Design review: an antibody Fv against a Streptomyces UBP-type domain

The target is a UBP-type domain-containing protein from Streptomyces, and the sequence used may be a single domain of it. The binder is an antibody Fv, numbered sequentially along each chain rather than by an antibody scheme.

Target sequence: MTSPHGIDPAVPPSGTGCVECDAGGGWWFHLRRCAQCGHIGCCDDSPGKHATAHARDSGHPVIRSFEPGEAWFYDYETSEGYASGPPLAPPESHPVDQPTPGPAGRVPADWADRLG

Starting design: VH: DVQLQESGPSLVKPSQTLSLTCSVTGDSITDNSWSWIRKFPGNRLEYMGYVSPSGMIFYNPSLKSRISITRDTSKNQYYLDLNSVTTEDTATYYCANGHGKYWGQGTLVTVSA VL: DIVLTQSPATLSVTPGNSVSLSCRASQSVRQLLHWYQQKSHESPRLLIKYASRRVSGIPSRFRGRGRGTRFRLSINSVETEDFGMYFCQQTLTPNQTFGGGTKLEIK

This is the structural model for those sequences.
């Protein structure tokens, strides 16, 4: 498979948590990986919505889920989701034993109620 | 506090477009994910798709060629368009928030010649 | 698609007795499995999120358990208000799916 627009398979993820949440003391529900630069940001159900903000600010259009067992991609430019895509540089997900939502110690006890 | 209400026609002819509106009060449309779900005769539920707080859209692949979900943040509404309907699209249509806590009352749409 | 298979299709019970409803996923959904009740002429009502978290206001007689592919909803000492349909839903994938439902009815 060729390297599609907005995907650089050689770039590893920035880490195992949302960059902006870790810097600012926030928490996340699920994590997304920028398929172009490896930025890890929190999903749209998270308070910070940092993956979407990164896509907007960087112009990098494609994300992949960074959740264990998920392989889907989303393209912000086309508004299309894909069940799978090219393998990206490991790790493919945050560790399976990492809390979801996370990180430990910053998640409010009533997080499930906050999601709606 | 949060309330959802479906509105639109109860009868649509085959080959036409089914268009529904969900009006949301008690929450801003940009603060939640919003879904369309339908229940067929015989109690089968089908998830149709959703729009995220930032406007990300996901559609059920079985509907992808026919479905459109959009929203109007100034009116605090989101919409379902389902093109080229057949009698198999007869169902009760619900709007709901993406986490399933809040649902509209549902609207029966019958597709019949 | 992830297929959710609920059993039994119909469960008849005398009020006061306890029941357990099954939901099986065709592949692991981790703990992203939710339970709804739907009574006649009403919208679905969320009972349990994330396999085991009871929604605020749901009576403690409702309990969810499981992870991966096997999930159960237990209702301890069924009350007359509990009769109706019960659905499981997975949200692991954006293409979310529901089970076929279990009808809980008076024996």
């Amino acid at each position: 498979m060729t390297s599609p627009h907005g995907i650089d398979p050689a770039v590893p993820p920035s880490g195992t948590g949302c960059v902006e949440c870790d810097a600012g003391g926030g928490w996340w529900f699920h994590l997304r990986r920028c398929a172009q630069c490896g930025h890890i940001g929190c999903c749209d159900d998270s308070p910070g919505k940092h993956a979407t903000a990164h896509a907007r600010d960087s112009g990098h259009p494609v994300i992949r889920s960074f959740e264990p067992g998920e392989a889907w991609f989303y393209d912000y430019e086309t508004s299309e989701g894909y069940a799978s895509g090219p393998p990206l540089a490991p790790p493919e997900s945050h560790p399976v034993d990492q809390p979801t939502p996370g990180p430990a110690g910053r998640v409010p006890a009533d997080w499930a109620d906050r999601l709606g | 506090d949060v309330q959802l209400q479906e509105s639109g026609p109860s009868l649509v002819k085959p080959s036409q477009t089914l268009s529904l509106t969900c009006s949301v009060t008690g929450d801003s449309i940009t603060d939640n994910s919003w879904s369309w779900i339908r229940k067929f005769p015989g109690n089968r539920l089908e998830y149709m798709g959703y729009v995220s707080p930032s406007g990300m859209i996901f559609y059920n692949p079985s509907l992808k060629s026919r479905i459109s979900i959009t929203r109007d943040t100034s009116k605090n509404q989101y919409y379902l368009d389902l093109n080229s309907v057949t009698t198999e699209d007869t169902a009760t249509y619900y709007c709901a928030n993406g986490h399933g806590k809040y649902w509209g009352q549902g609207t029966l749409v019958t597709v019949s010649a | 698609d992830i297929v959710l298979t609920q059993s039994p299709a119909t469960l008849s019970v005398t009020p006061g007795n306890s029941v357990s409803l099954s939901c099986r996923a065709s592949q692991s959904v981790r703990q992203l499995l939710h339970w709804y009740q739907q009574k006649s002429h009403e919208s679905p009502r969320l009972l349990i999120k994330y396999a085991s978290r009871r929604v605020s206001g749901i009576p403690s007689r409702f309990r969810g358990r499981g992870r991966g592919t096997r999930f159960r909803l237990s209702i301890n000492s069924v009350e007359t208000e509990d009769f109706g349909m019960y659905f499981c839903q997975q949200t692991l994938t954006p293409n979310q799916t529901f089970g076929g439902g279990t009808k809980l009815e008076i024996k």

The site is mostly loops, with some strand and helix. The heavy chain faces the target's Asp44, Asp45, Trp72, Tyr74, Tyr76 and final residues, Leu115 and Gly116. The light chain faces the target's Phe29 and His30, the stretch from Glu67 to Trp72, and the helix bearing Trp111. Every structure and outcome here is computed, and none comes from an assay. Each variant is built on the current lead and compared with it, beginning with the starting design.

1. The first variant combines heavy-chain Met56Leu and Lys101Asn with light-chain Arg53Tyr. The methionine lies against the target's Tyr74 and Tyr76, the lysine against Gly116, and the arginine against Trp111. Together the swaps make predicted binding much weaker. The leucine keeps only Tyr74, the asparagine finds no steady partner, and the tyrosine shifts to Ala112. A new salt bridge from light-chain Lys49 to the target's Asp113 does not compensate. Reduced contact with the aromatic rings may be the cost, but no swap can be singled out.

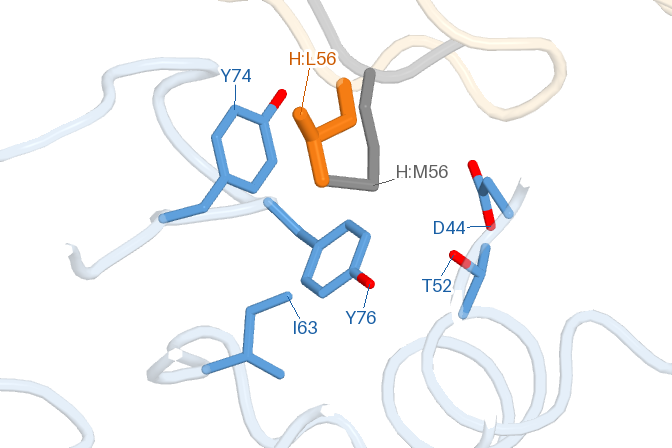
Heavy-chain Met56Leu near the target's Tyr74 and Tyr76, with the old side chain gray, the new one orange and target residues blue. In every panel, a dashed line is a polar contact in that particular model; some don't hold up in repeat predictions, and the text doesn't count them.

2. Light-chain Leu92Trp replaces a CDR-L3 leucine that rests on the target's Glu70. My read is a large loss in predicted affinity. The complex no longer settles into a reliable pose, so its contacts cannot be read. The indole may be too bulky for this spot beside an acidic loop.

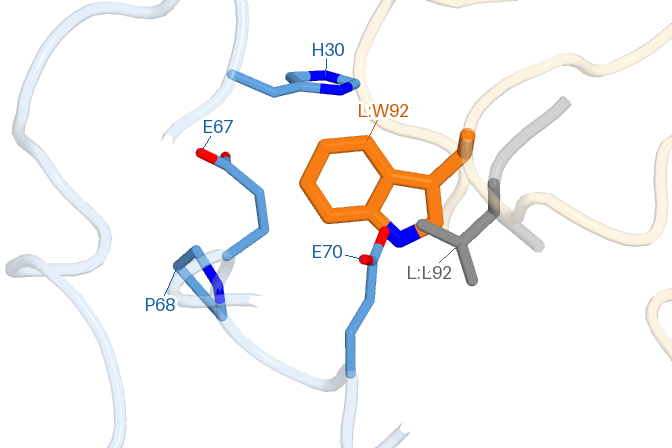
Light-chain Leu92Trp with the target's His30, Glu67, Pro68 and Glu70.

3. Light-chain Pro94Gly removes a proline that sits against the target's Trp72. Carrying it, the binder is predicted to bind far worse than the current lead, and its placement becomes uncertain. Proline offers a nonpolar ring to the indole and stiffens its own loop, and glycine probably forfeits both benefits.

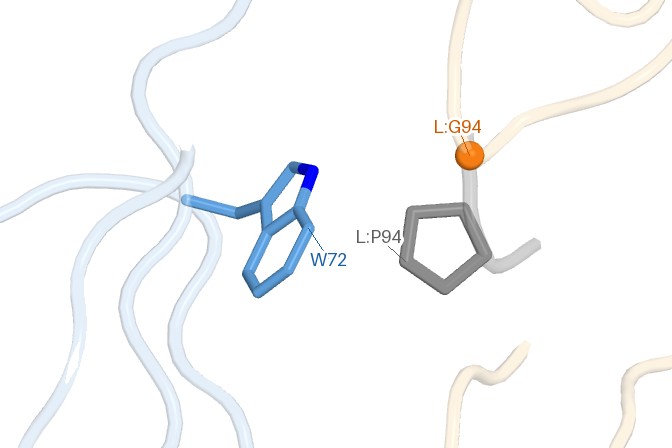
Light-chain Pro94Gly beside the target's Trp72.

4. Light-chain Pro94Ser changes the same partner of Trp72, alongside heavy-chain Tyr102Arg, where the tyrosine only grazes the target's Gly116. This variant is one to drop, with far weaker modelled binding. No dependable pose emerges. Serine, like glycine, lacks the proline ring, which could be explanation enough, though the arginine may contribute.

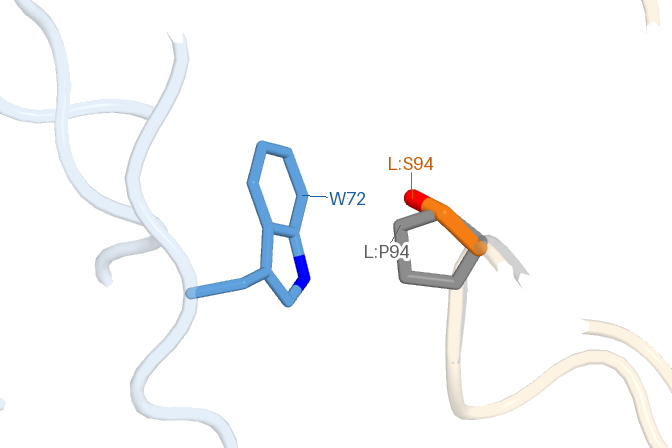
Light-chain Pro94Ser, laid onto the earlier design's pose, beside the target's Trp72.

5. Heavy-chain Thr30Pro and Asn32Thr alter CDR-H1 residues that have no steady hold on the target. The pair makes predicted binding weaker. The proline stays clear of the target, while the new threonine reaches Gly116. Heavy-chain His99 and Lys101 both lose that glycine, and His99 also loses its hydrogen bond to the target's Asp45. Contacts gained with the target's Trp72, Asp113 and Leu115 do not make up the difference, so the likely cost is a disturbed CDR-H3.

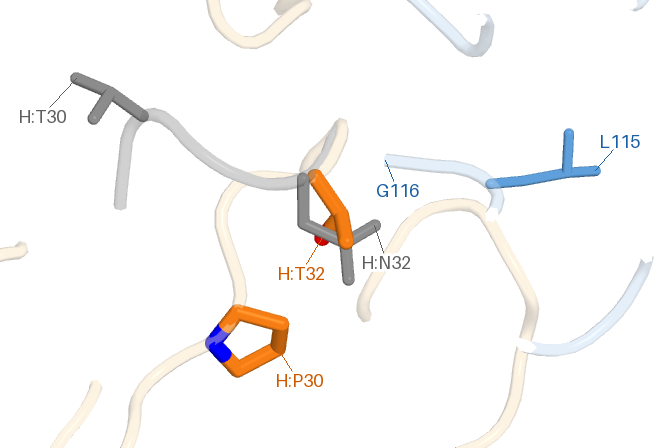
Heavy-chain Asn32Thr and Thr30Pro, with the target's Leu115 and Gly116.

6. Light-chain Lys49Tyr replaces a framework lysine that hydrogen-bonds to the backbone of the target's Ala112. I read this as a large drop in predicted affinity. The binder has no well-defined placement afterwards. A flexible, positive side chain probably suits this helix, with acidic Asp113 close by, better than a rigid neutral ring does.

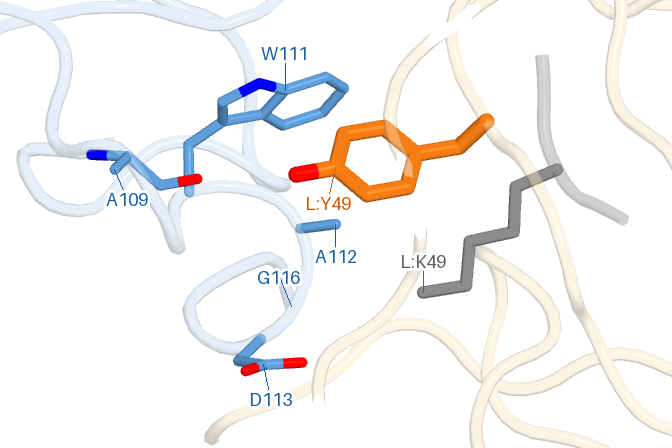
Light-chain Lys49Tyr near the target's Trp111, Ala112 and Asp113.

7. Heavy-chain Ser54Asp changes a CDR-H2 serine that hydrogen-bonds to the target's Asp44 and Thr52 and also lies against that threonine. With it, the binder is expected to bind far worse than the current lead. The pose is unresolved, but the chemistry suggests a reason: a hydroxyl that can donate a hydrogen bond to Asp44 becomes a carboxylate that would repel it.

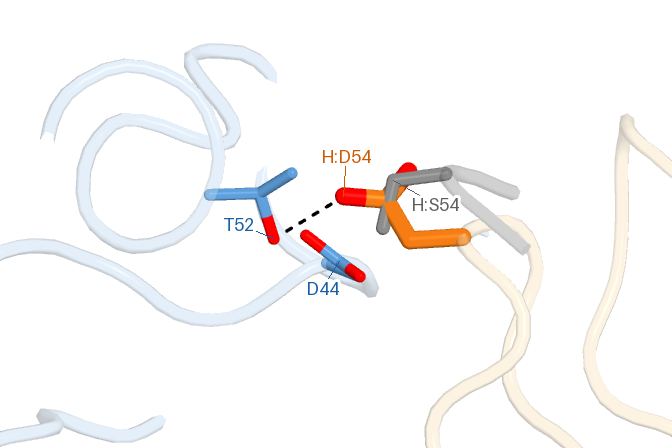
Heavy-chain Ser54Asp with the target's Asp44 and Thr52.

8. Heavy-chain Ser33Thr adds a methyl group to a serine that hydrogen-bonds to the target's Asp45. The variant is discarded, as its computed binding is far worse. The threonine keeps the hydrogen bond, and the only contact lost is a distant salt bridge between light-chain Arg30 and the target's Glu70. The contacts do not explain so large a penalty.

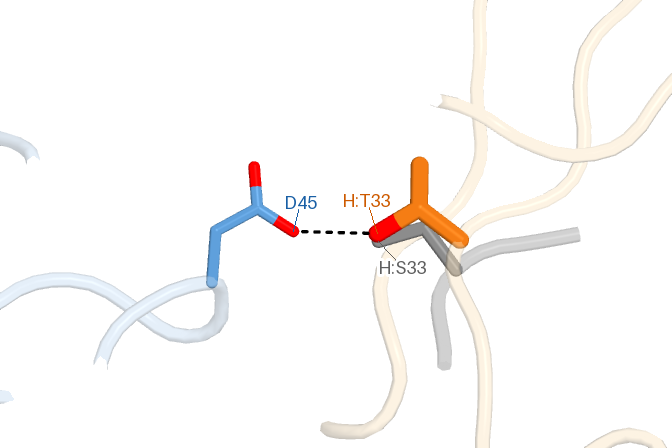
Heavy-chain Ser33Thr beside the target's Asp45.

9. Heavy-chain Met56Tyr puts a ring in place of the methionine lying on the target's Tyr74 and Tyr76. The swap makes predicted binding much weaker, and leaves no trustworthy pose. Methionine can bend to fit aromatic surfaces, whereas a rigid tyrosine may not fit the available space.

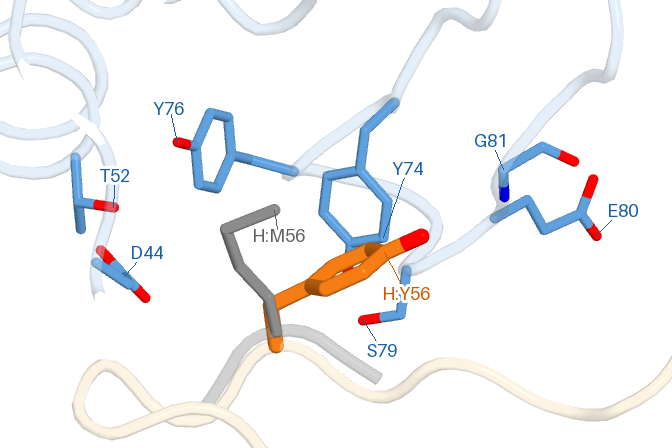
Heavy-chain Met56Tyr, laid onto the earlier design's pose, near the target's Asp44, Thr52, Tyr74 and Tyr76.

10. Heavy-chain Met56Val shortens that same methionine, while light-chain Leu92Asn replaces the leucine on the target's Glu70. My read is a probable loss in predicted affinity. The valine retains both target tyrosines and adds the target's Thr52, but the asparagine only brushes Glu70. CDR-L1 gains contacts with the target's Phe29, His30 and Thr100. The loosened hold on Glu70 may matter, though this variant cannot separate the two swaps.

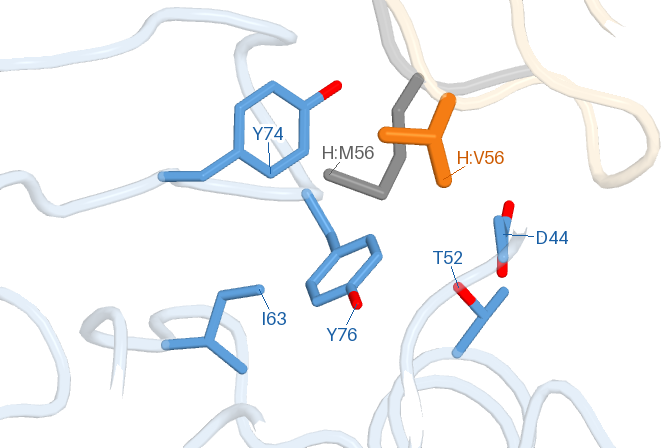
Heavy-chain Met56Val with the target's Thr52, Tyr74 and Tyr76.

11. Heavy-chain Ser52Thr and Ile57Leu both fall in CDR-H2. The serine touches and hydrogen-bonds to the target's Asp44, and the isoleucine makes a backbone hydrogen bond with Tyr74. Carrying both, the binder is predicted to bind better, and it becomes the current lead. The new residues keep those interactions, while light-chain Arg30 loses its salt bridge to the target's Glu70. The contacts do not account for the gain. A subtly better loop shape is possible, but neither swap can claim the credit.

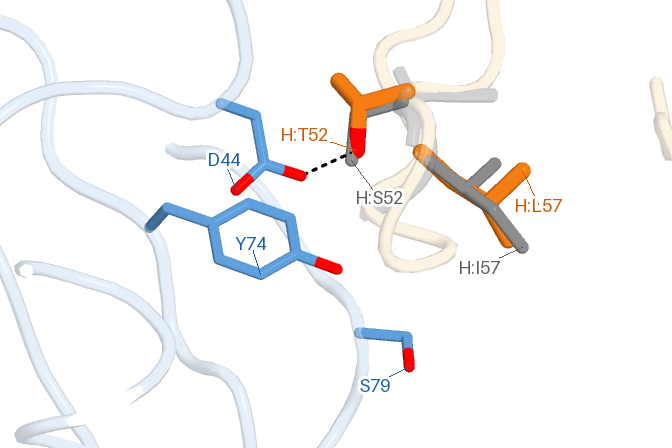
Heavy-chain Ile57Leu and Ser52Thr with the target's Asp44, Tyr74 and Ser79.

12. Light-chain Leu92Asn now comes alone, again replacing the leucine against the target's Glu70. The variant is set aside, since it is predicted to bind worse. The asparagine only skims the target's His30 and Glu70. Light-chain Gln31 gains a hydrogen bond to the backbone of the target's Thr100, and contacts form with Phe29 and Ala112. However, light-chain Arg30 leaves the target's Pro68, and heavy-chain Lys101 leaves Gly116. In this setting, leucine seems to brace the acidic loop better than the smaller, polar asparagine.

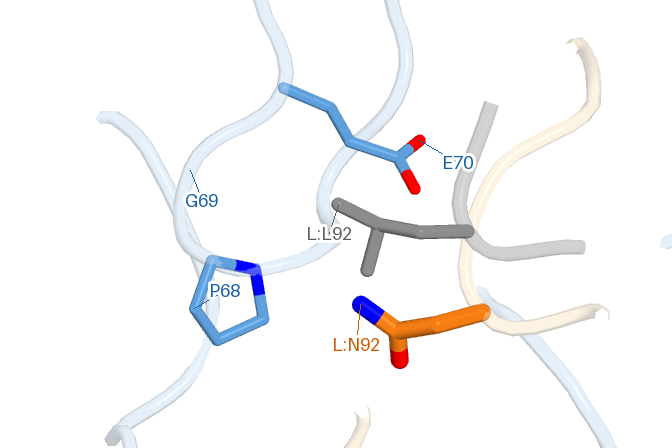
Light-chain Leu92Asn near the target's Pro68, Gly69 and Glu70.

13. Heavy-chain His99Phe comes with light-chain Leu92Trp, at the Glu70 contact. The histidine hydrogen-bonds to the target's Asp45 and the Leu115 backbone, and lies against both residues and Gly116. The swaps make modelled binding much weaker, with no settled pose. Phenylalanine cannot make those side-chain hydrogen bonds, but the tryptophan alone was very costly in variant 2, so the phenylalanine's share is unknown.

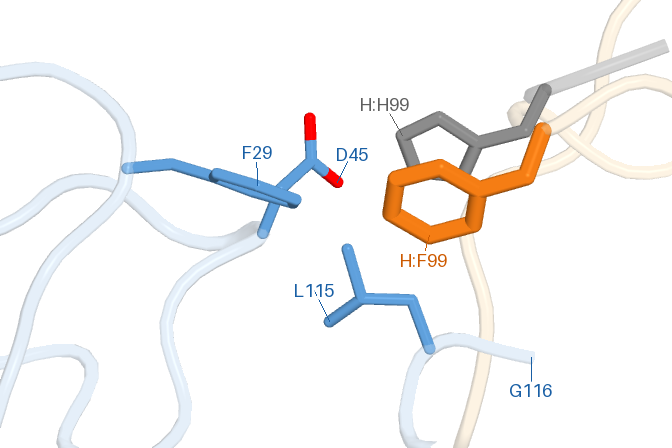
Heavy-chain His99Phe among the target's Phe29, Asp45, Leu115 and Gly116.

14. Heavy-chain Leu57Ile restores the original residue at the backbone bond to the target's Tyr74, and is paired with light-chain Arg30Thr. In the current lead, that arginine forms a salt bridge with the target's Glu67, rests on Pro68 and hydrogen-bonds to Thr100. I read the result as a large loss in predicted affinity. The pose becomes unreliable. Threonine has neither the reach nor the charge of arginine, which makes it the likelier cause, although the reversion may also count.

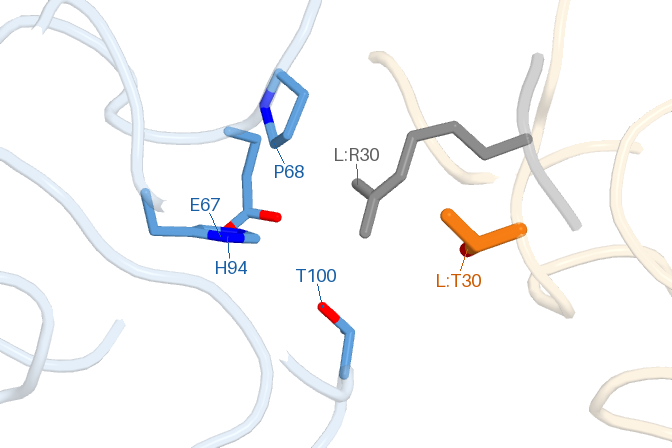
Light-chain Arg30Thr with the target's Glu67, Pro68, His94 and Thr100.

15. Heavy-chain Ser33Thr returns, with light-chain Leu32Ile and Arg53Leu. The serine bonds to the target's Asp45, the leucine just reaches His30, and the arginine lies along Trp111 and Ala112. With these swaps, the binder is expected to bind far worse than the current lead. It cannot be placed with confidence. Ser33Thr was already very costly in variant 8, so little can be inferred about the other two.

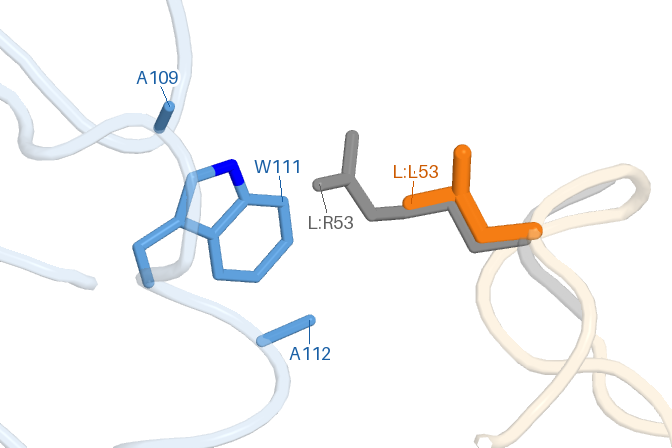
Light-chain Arg53Leu, laid onto the earlier design's pose, near the target's Ala109, Trp111 and Ala112.

16. Heavy-chain His99Ser is combined with light-chain Leu32Phe and Leu92Asn. The histidine engages the target's Asp45, Leu115 and Gly116, light-chain Leu32 grazes His30, and light-chain Leu92 rests on Glu70. This variant is a keeper, predicted to bind better, and all three swaps enter the current lead. The serine touches the target's Gly116 and hydrogen-bonds to its backbone, the phenylalanine lies against Phe29 and Thr100, and the asparagine makes only faint contact. Most changes seen in variant 12 recur. In addition, light-chain Lys49 forms a salt bridge with the target's Asp113, and heavy-chain Phe58 slips off Tyr74. Since Leu92Asn alone was unfavorable, the gain probably depends on the new aromatic packing, the serine, or the combination.

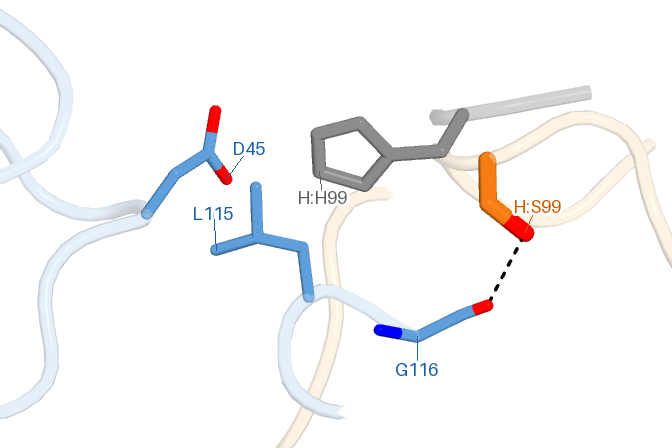
Heavy-chain His99Ser with the target's Asp45, Leu115 and Gly116.

17. Light-chain Thr93Tyr enlarges a threonine that sits against the target's Glu70 in the current lead. The swap makes predicted binding much weaker. The tyrosine still touches Glu70 and no other contact changes, so the contacts leave the loss unexplained. As at light-chain position 92, a large ring may be a poor fit beside this loop.

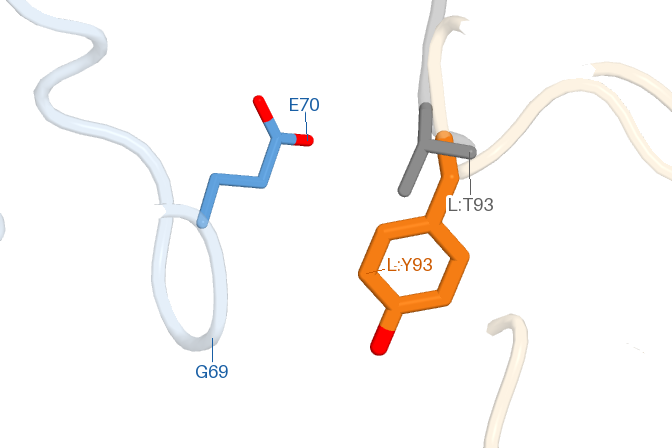
Light-chain Thr93Tyr beside the target's Gly69 and Glu70.

18. Light-chain Thr91Val exchanges a hydroxyl for a methyl on a residue that only brushes the target's His30. My read is a probable gain in predicted affinity, and the variant becomes the current lead. The valine has no steady target contact. Heavy-chain Phe58 regains the target's Tyr74, while heavy-chain Ser54 loses its hydrogen bond to the target's Thr52. The benefit is presumably indirect, perhaps through better packing within the Fv.

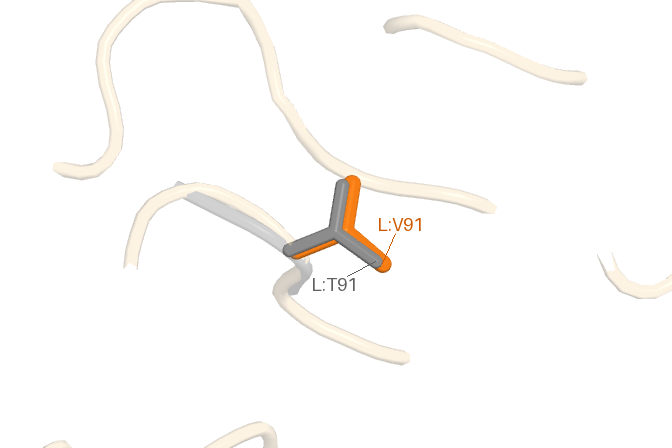
Light-chain Thr91Val, with no target residue close enough to be drawn.

Variant 18 is the best design overall. It carries heavy-chain Ser52Thr, Ile57Leu and His99Ser with light-chain Leu32Phe, Thr91Val and Leu92Asn. It is predicted to bind far better than the starting design, through a confidently modelled interface.

Final design: VH: DVQLQESGPSLVKPSQTLSLTCSVTGDSITDNSWSWIRKFPGNRLEYMGYVTPSGMLFYNPSLKSRISITRDTSKNQYYLDLNSVTTEDTATYYCANGSGKYWGQGTLVTVSA VL: DIVLTQSPATLSVTPGNSVSLSCRASQSVRQFLHWYQQKSHESPRLLIKYASRRVSGIPSRFRGRGRGTRFRLSINSVETEDFGMYFCQQVNTPNQTFGGGTKLEIK

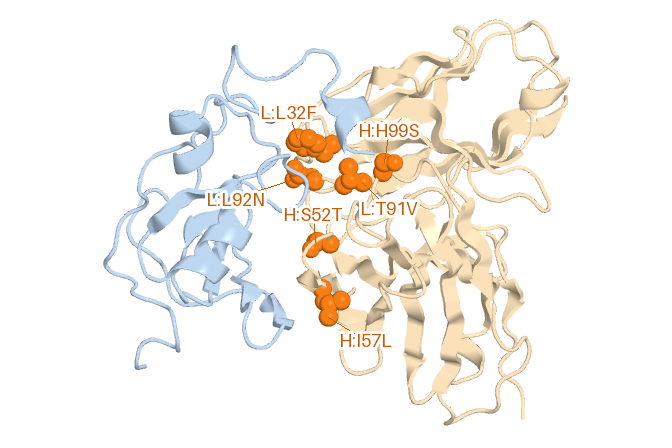
The final complex, with the target pale blue, the binder pale orange and the side chains that differ from the start as orange spheres.

The predictions favor small hydroxyl side chains facing the target's Asp44 and Asp45: heavy-chain Thr52, Ser54 and Ser33. The target's Trp72, Tyr74 and Tyr76 suit nonpolar partners, namely flexible heavy-chain Met56, aromatic heavy-chain Phe58 and light-chain Pro94, with heavy-chain Leu57 supplying a backbone hydrogen bond. Long, positive side chains are favored at light-chain Arg30, for the target's Glu67, and light-chain Lys49, for Ala112 and Asp113. Light-chain Tyr50 and Arg53 cover the target's Trp111. Light-chain Phe32 against the target's Phe29, heavy-chain Ser99 at Gly116 and light-chain Asn92 are supported only as a set, while nonpolar light-chain Val91 helps without a steady contact.

The same predictions argue against a negative charge at heavy-chain 54, even an extra methyl at heavy-chain 33, and removal of light-chain Pro94. They also disfavor the large rings tried at heavy-chain 56 and light-chain 49, 92 and 93. New contacts alone are a poor guide, since several variants add some and are still predicted to bind worse.